# A helical minibinder against an exonuclease domain-containing protein

The site on this exonuclease domain-containing protein poses a problem of mixed chemistry. Aromatic and aliphatic side chains lie among charged residues and exposed backbone, so a binder has to cover nonpolar surface without stranding the polar groups beside it. The binder is a 72-residue miniprotein that meets the site with two helices.

Target sequence: MSRQIIVVDTETGGLGPNAPVLEIAAVNVETGEEFRVVPFVTAAQLSSCEPEALAINRFYERRVFADMLEDAEGNKNAFDWLRSMLDGNVFAGSNPAFDAPLIAKLLNGEPWHHRKLALESYAAGVLGLPLDELPGLNKVCEILGVENEDPHSALGDARATAECFRILRGMAEQNRAR

Starting binder: MSKIKKLLVFQKYVVQSVREAFKPILDEMRESGSSEESIEAIKRLKRKIFERIVDKFLEAYLEIVEEEKRNQ

This is the structural model for those sequences.
Amino acid sequence: MSRQIIVVDTETGGLGPNAPVLEIAAVNVETGEEFRVVPFVTAAQLSSCEPEALAINRFYERRVFADMLEDAEGNKNAFDWLRSMLDGNVFAGSNPAFDAPLIAKLLNGEPWHHRKLALESYAAGVLGLPLDELPGLNKVCEILGVENEDPHSALGDARATAECFRILRGMAEQNRAR
Amino acid sequence: MSKIKKLLVFQKYVVQSVREAFKPILDEMRESGSSEESIEAIKRLKRKIFERIVDKFLEAYLEIVEEEKRNQ
């Protein structure tokens, strides 16, 4: 049985290594299984959030706080589920270099395969783009005609990323058949 | 601390206070054998209260953002 590709996306309170993770989503590219959680975070974690990050991920506008888990026990259950999705599989994303370390801290480990799949690099290879101009998620979606129905949300971005991988994989298979 | 950070922390304390109020009510209902239907009704009330709170904090956030733009 081959490894499955699990797209993971986070929305955070900032860009630093200690920024709180405010929203997590995962999408299995093969099966379509989806996961979303708004983890329980402390007041100290919330006080460390950068206003610019909250504006970008539209934390208030999307009413994300209403979905927050009630306590740390809820976090444990959600993280056990996420761990089971990732176990032995490919950690994928738009920029997994950003998300993977954050998830590793929450899961206290890296249950996924050591080689990760970055949309930006894969898309550049499949589309024949210059190596010094790697496209972000919005640009890849624009090129492929993928609509992100809820941009800058963890699940919206994860869904769009997963769809981009499906399309690009199909294009890559066609290229090899030539 | 910026007004937006203070608002976010305040929202957490308000939501926490509501959770703390409902927890013993729900616990007592379960211990006394209340029906699942009754317990779900109370959970729905709690959810509606959370949604109202979050709506009001969004309104406050938007006012802060607008005020800061005017003061630029």

All structures and binding effects described here are computed, and none is measured. Each mutant is built on the best design so far and compared with it.

## The middle of helix 1 and its surroundings

Following Lys12Phe, the complex with the target is predicted to be much more stable. Binder Lys12, on helix 1, hydrogen-bonds to the backbone of target Val41 and lies against Thr42, Ala43, Leu46 and Phe65. Phenylalanine gives up Val41 and Thr42, keeps the rest and reaches target Phe40. A backbone hydrogen bond also forms between binder Ile4 and target Tyr60. This largely nonpolar patch probably suits a ring better than a charged amine. Phe12 is carried forward.

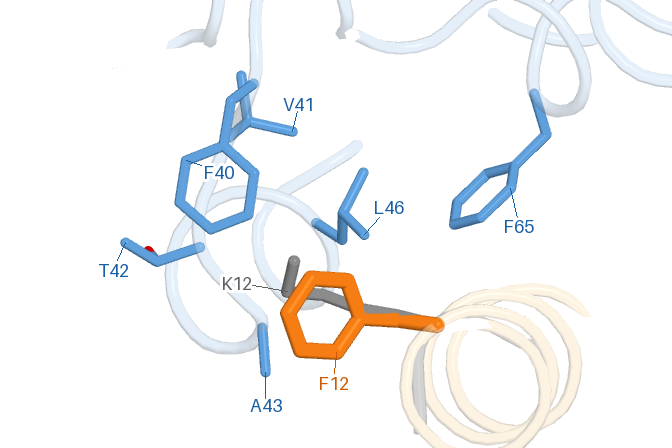
Lys12Phe, with the old side chain in gray, the new one in orange, and target Phe40, Val41, Thr42, Ala43, Leu46 and Phe65 in blue. Here and below, any dashes link polar atoms that lie close in one sampled model; the description keeps to bonds found in a majority of the models.

The predicted binding outlook for Arg19Pro/Phe57Val is strongly negative. Binder Pro19 still touches target Glu70 but lacks the arginine's hydrogen bond to the Met68 backbone. On helix 2, Val57 meets target Tyr60 and Phe65, where Phe57 only grazes Tyr60. Among other shifts, binder Leu8 loses target Phe65. Proline may distort helix 1, though the two replacements cannot be judged separately. Neither is kept.

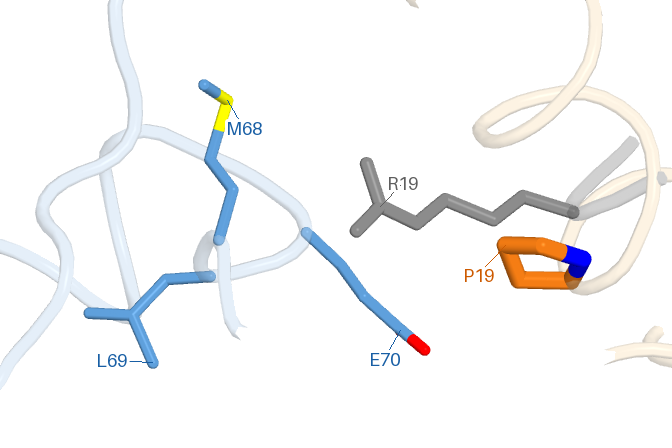
Arg19Pro beside target Met68, Leu69 and Glu70.

## The start of helix 1 and the adjoining part of helix 2

For the Lys5Gln/Tyr61Ile mutant, the modelled strength of binding shrinks sharply. Binder Gln5 keeps the lysine's contact with target Pro51 and adds hydrogen bonds to the backbone of Ser47 and Cys49. Binder Ile61, like the tyrosine, touches target Tyr60. However, binder Leu7 loses that ring, Ile4 trades its hydrogen bond to it for simple contact, and Leu8 loses target Cys49. These losses appear to outweigh the new bonds, and the pair is dropped.

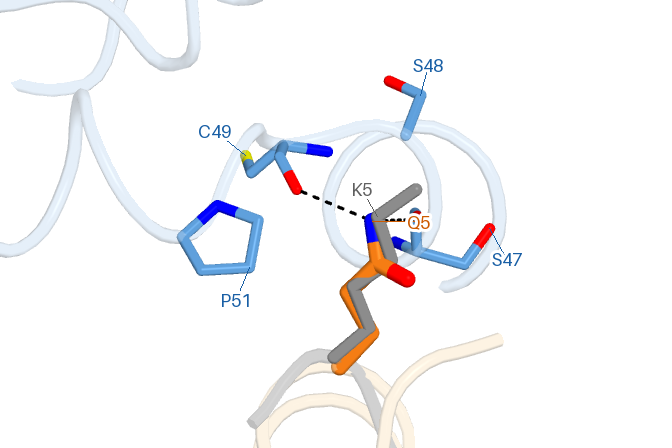
Lys5Gln with target Ser47, Ser48, Cys49 and Pro51.

Here Ile4Met lowers predicted binding. Methionine retains both the contact with target Pro51 and the backbone hydrogen bond with Tyr60. The only loss is distant, a hydrogen bond from binder Arg47 to the backbone of target Ala66, so the local contacts do not explain the result. Ile4 stays.

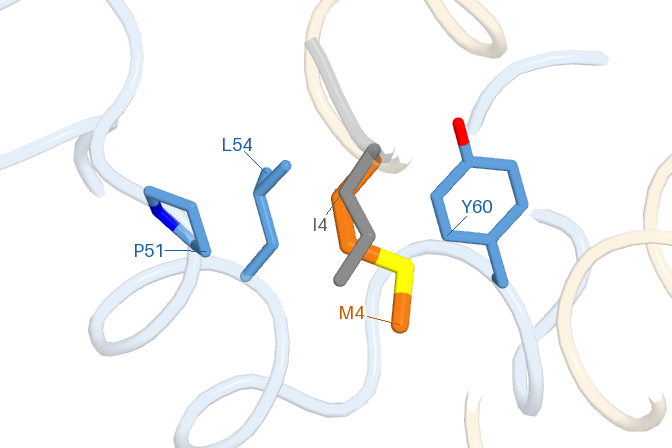
Ile4Met near target Pro51, Leu54 and Tyr60.

Following Lys5Tyr, the modelled complex is far less stable. The binder's lysine rests against target Pro51, whereas tyrosine lies against Ser47 instead. The rigid ring may be unable to follow the surface as a slender chain can, although so small a change in contacts hardly accounts for so large a penalty. Lys5 remains in the best design so far.

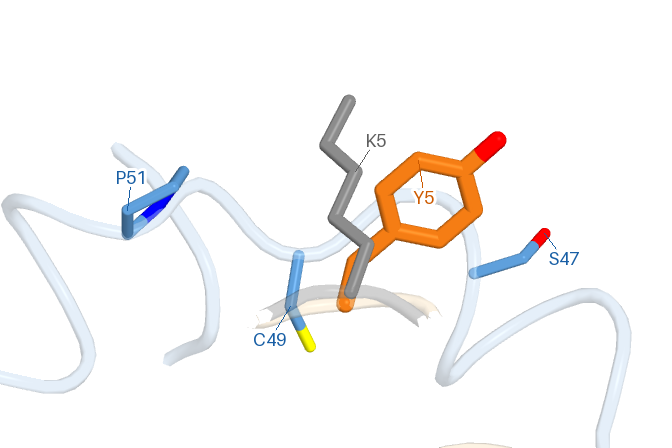
Lys5Tyr with target Ser47, Cys49 and Pro51.

## The face toward target Leu46, Tyr60 and Phe65

The computed binding outlook for Phe12Trp is roughly neutral. Tryptophan keeps the phenylalanine's contacts with target Phe40, Ala43, Leu46 and Phe65, adds Thr42 and hydrogen-bonds to the Val41 backbone. The patch seems to accept a larger ring without rewarding it, perhaps because the new bond merely replaces one to water. Phe12 is retained.

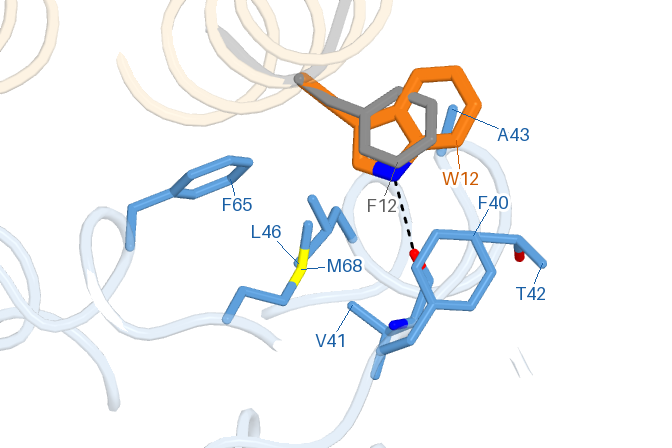
Phe12Trp among target Phe40, Val41, Thr42, Ala43, Leu46, Phe65 and Met68.

For the Phe12Asn mutant, the expected strength of binding shrinks. Asparagine still reaches target Leu46 and Phe65 but loses Phe40 and Ala43, and the backbone hydrogen bond between binder Ile4 and target Tyr60 disappears. A short polar amide covers less nonpolar surface, which is probably the cost in this design. It is not adopted.

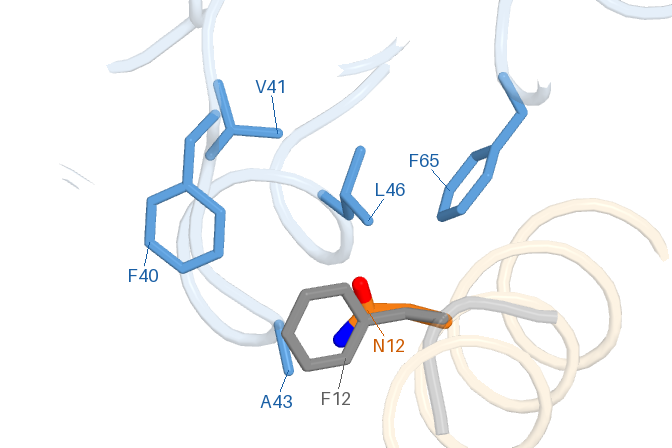
Phe12Asn with target Phe40, Val41, Ala43, Leu46 and Phe65.

Here Leu8Val/Tyr61Glu greatly lowers predicted binding. Binder Leu8 nestles among target Leu46, Cys49, Leu54, Phe59, Tyr60 and Phe65, while the shorter valine reaches only Leu46 and Tyr60. Binder Glu61 still meets target Tyr60 but offers a carboxylate in place of a ring. Binder Ile4 and Leu7 lose their contacts too, despite some gains elsewhere. An underfilled hollow is a plausible cause, but either replacement could contribute, and both are discarded.

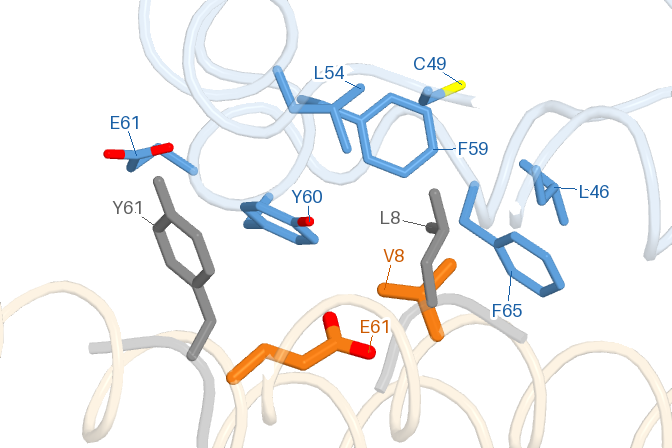
Leu8Val/Tyr61Glu with target Leu46, Cys49, Leu54, Phe59, Tyr60, Glu61 and Phe65.

Following Ile4Lys/Gln11Phe, the complex is predicted to be much less stable. Beforehand, binder Ile4 engages target Pro51 and Tyr60, and binder Gln11 lies against target Phe65. The mutant cannot be placed reliably on the target, so its contacts are unknown. Charge at one position or bulk at the other might be responsible. The pair is set aside.

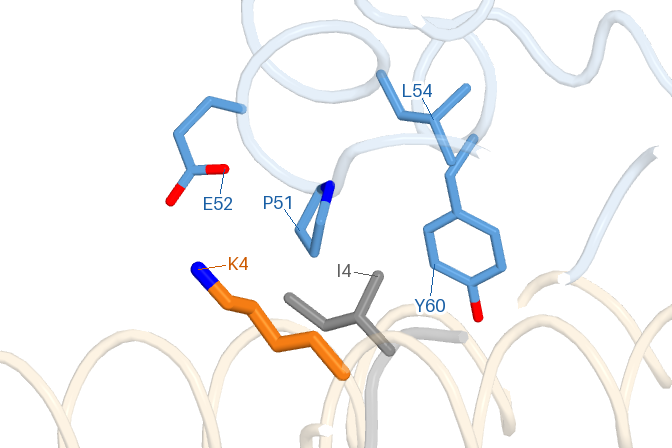
Ile4Lys with target Pro51, Glu52, Leu54 and Tyr60.

## The edges of the helix 1 footprint

For Lys5Gln/Arg19Asn, the predicted binding outlook is positive. Binder Gln5 again adds hydrogen bonds to the backbone of target Ser47 and Cys49 while staying on Pro51. Binder Asn19 keeps contact with target Glu70 but gives up the arginine's bond to Met68. Elsewhere, binder Gln16 bonds to the target's Glu70 backbone, binder Arg47 settles against target Ala66, and binder Ile4 loses its bond with target Tyr60.

An amide is a natural partner for exposed backbone, but neither replacement can take the credit alone. The result does cast suspicion on Tyr61Ile in the earlier mutant containing Gln5. Both Gln5 and Asn19 are carried forward.

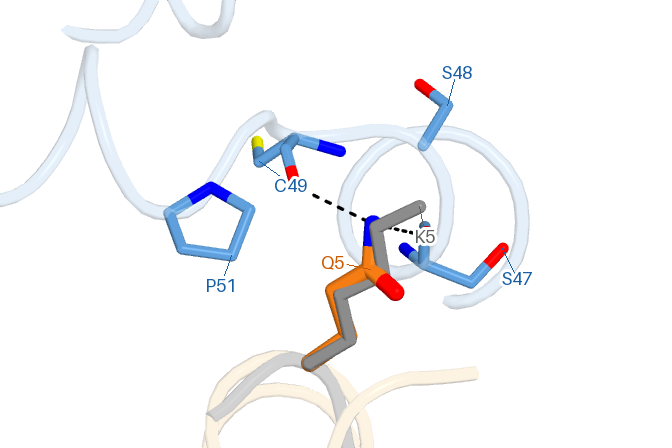
Lys5Gln beside target Ser47, Ser48, Cys49 and Pro51.

For the Asn19Asp mutant, the computed strength of binding shrinks. Aspartate has nearly the shape of asparagine but puts a negative charge next to target Glu70, making repulsion the likely cause. Binder Gln16 also loses its bond to that residue's backbone, and binder Arg47 lets go of target Ala66. Asn19 stays.

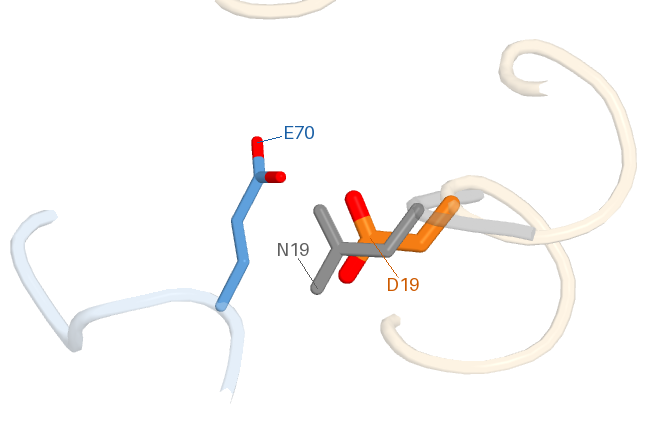
Asn19Asp next to target Glu70.

Here Tyr13Val/Ile49Val keeps predicted binding about steady. Binder Tyr13 touches target Ala43, while Val13 makes no lasting contact. Position 49, on helix 2, has no persistent target partner with either side chain. The tyrosine's contact therefore looks dispensable, but the best design so far is unchanged.

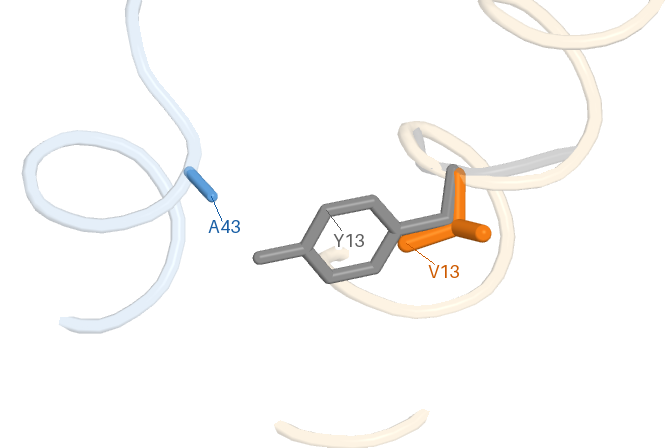
Tyr13Val near target Ala43.

## Helix 2 and its neighbours on helix 1

Following Phe50Val, the modelled complex is more stable. Either side chain at this helix 2 position only brushes target Ala66, so direct contacts do not explain the gain. The backbone hydrogen bond between binder Ile4 and target Tyr60 returns, which may mean that the smaller residue lets the helices settle differently. Val50 is carried forward.

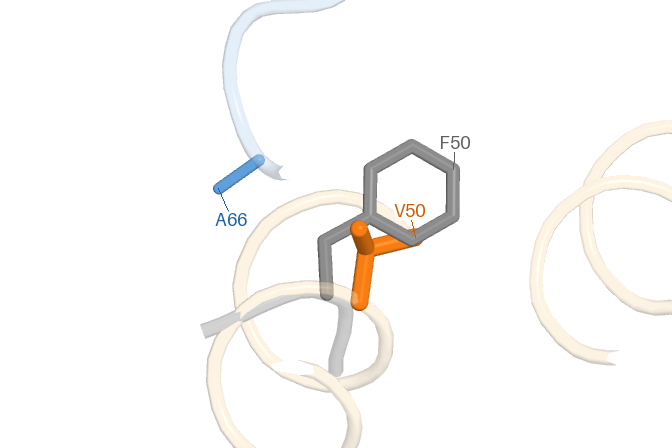
Phe50Val near target Ala66.

The predicted binding outlook for Tyr61Val is strongly negative. Valine still touches target Tyr60, but binder Ile4 loses its hydrogen bond to that residue, Leu7 loses contact with it, and Leu8 parts from target Leu54. Similar losses at Ile4 and Leu7 accompany isoleucine and glutamate at position 61, and this time there is no second replacement. Binder Tyr61 thus appears to help seat the start of helix 1, and it is kept.

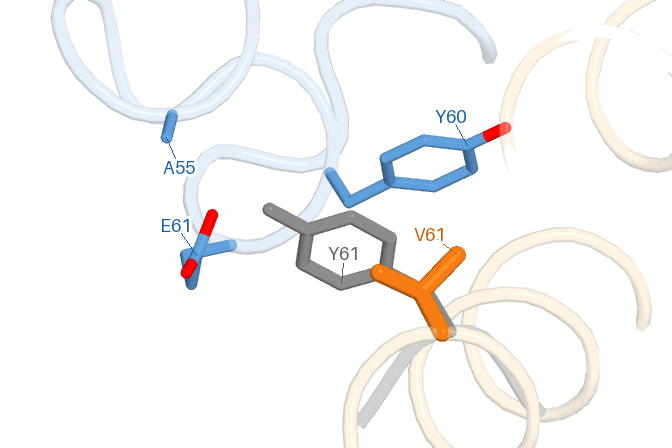
Tyr61Val with target Ala55, Tyr60 and Glu61.

For the Asn19Gln mutant, the expected strength of binding persists. Both amides lie against target Glu70, and no other contact changes. Taken with the aspartate result, this suggests that charge matters more at this helix 1 position than a small difference in length. Asn19 remains.

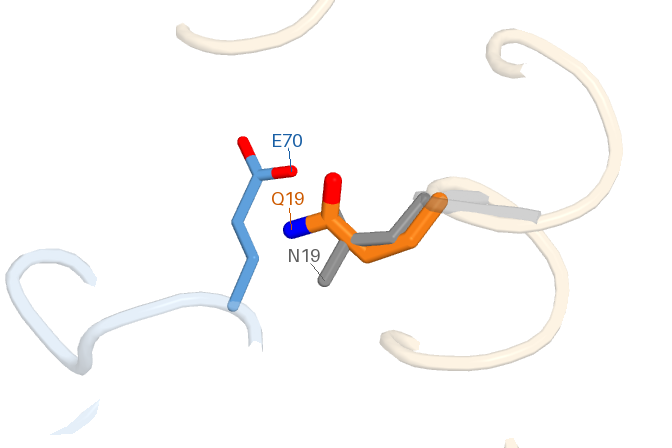
Asn19Gln next to target Glu70.

Here Phe12Asn/Leu58Val leaves computed binding about level. Binder Asn12 holds target Leu46 and Phe65 but loses Phe40, Ala43 and Met68, and binder Tyr13 also leaves Ala43. On helix 2, Val58 keeps target Tyr60 and exchanges Glu61 for Arg63. Since Phe12Asn alone is unfavorable in an earlier design, Val58 or the replacements adopted since may compensate, though the contacts do not show how. The pair is not taken up.

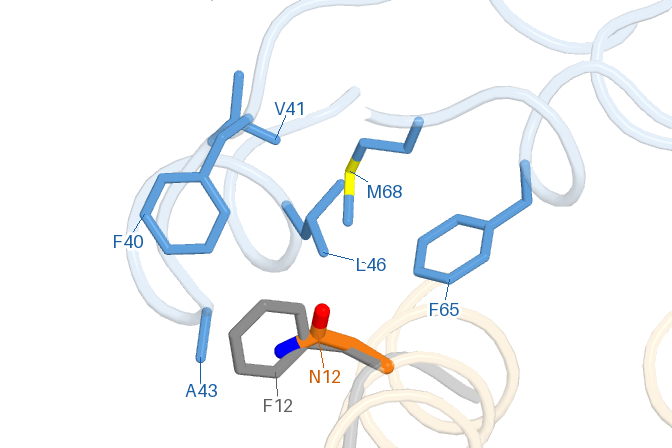
Phe12Asn among target Phe40, Val41, Ala43, Leu46, Phe65 and Met68.

Following Ser38Asp, the complex is predicted to be about equally stable. Neither residue at this helix 2 position makes a lasting contact with the target, so the added charge is probably too remote to matter. Ser38 stays.

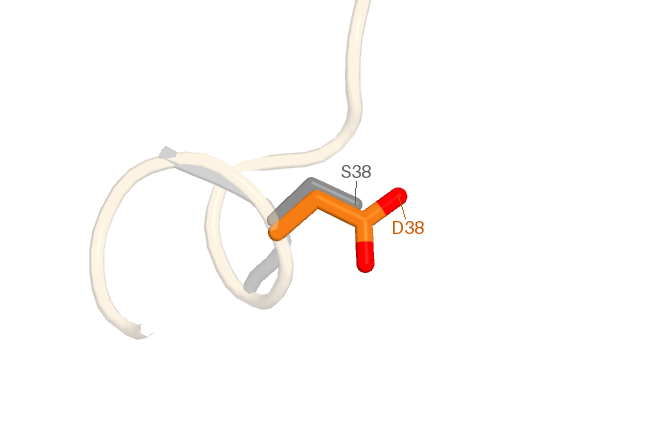
Ser38Asp, with no target residue near enough to be shown.

## The whole interface

The best design overall carries Lys5Gln/Phe12/Asn19/Val50 as its four changed positions, the last three arising from Lys12Phe, Arg19Asn and Phe50Val. It is predicted to bind far better than the starting binder, and its interface is modelled with confidence.

Final binder: MSKIQKLLVFQFYVVQSVNEAFKPILDEMRESGSSEESIEAIKRLKRKIVERIVDKFLEAYLEIVEEEKRNQ

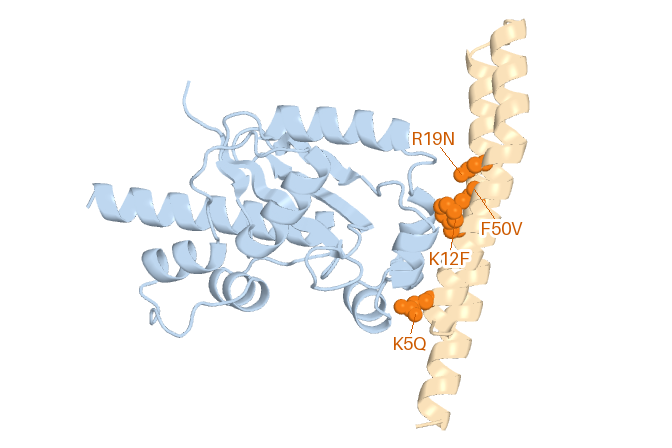
The final complex, with the target in pale blue, the binder in pale orange and the side chains that differ from the start as orange spheres.

The predictions favor a nonpolar center on the binder: leucine at position 8 to fill the hollow around target Leu54 and Phe59, and tyrosine at 61 to join binder Ile4 and Leu7 around target Tyr60. At binder position 12, phenylalanine and tryptophan suit the target's Phe40, Leu46 and Phe65 patch about equally. Lysine fares far worse there, and the cost of asparagine depends on the rest of the sequence.

At the edges, they favor neutral amides, adopted here as a pair: binder Gln5 against the backbone of target Ser47 and Cys49, and Asn19 beside target Glu70, where glutamine serves as well. Valine is preferred to phenylalanine at binder position 50. Salt bridges from binder Lys46 to target Glu70 and from binder Asp55 to target Arg63 are present, but their worth is untested. Binder positions 13, 38 and 49 tolerate the replacements tried.

The predictions argue against methionine at binder position 4, tyrosine at 5, aspartate at 19 and loss of the ring at 61. On the evidence of paired replacements only, they also discourage shortening Leu8, putting proline at 19, and combining Lys4 with Phe11.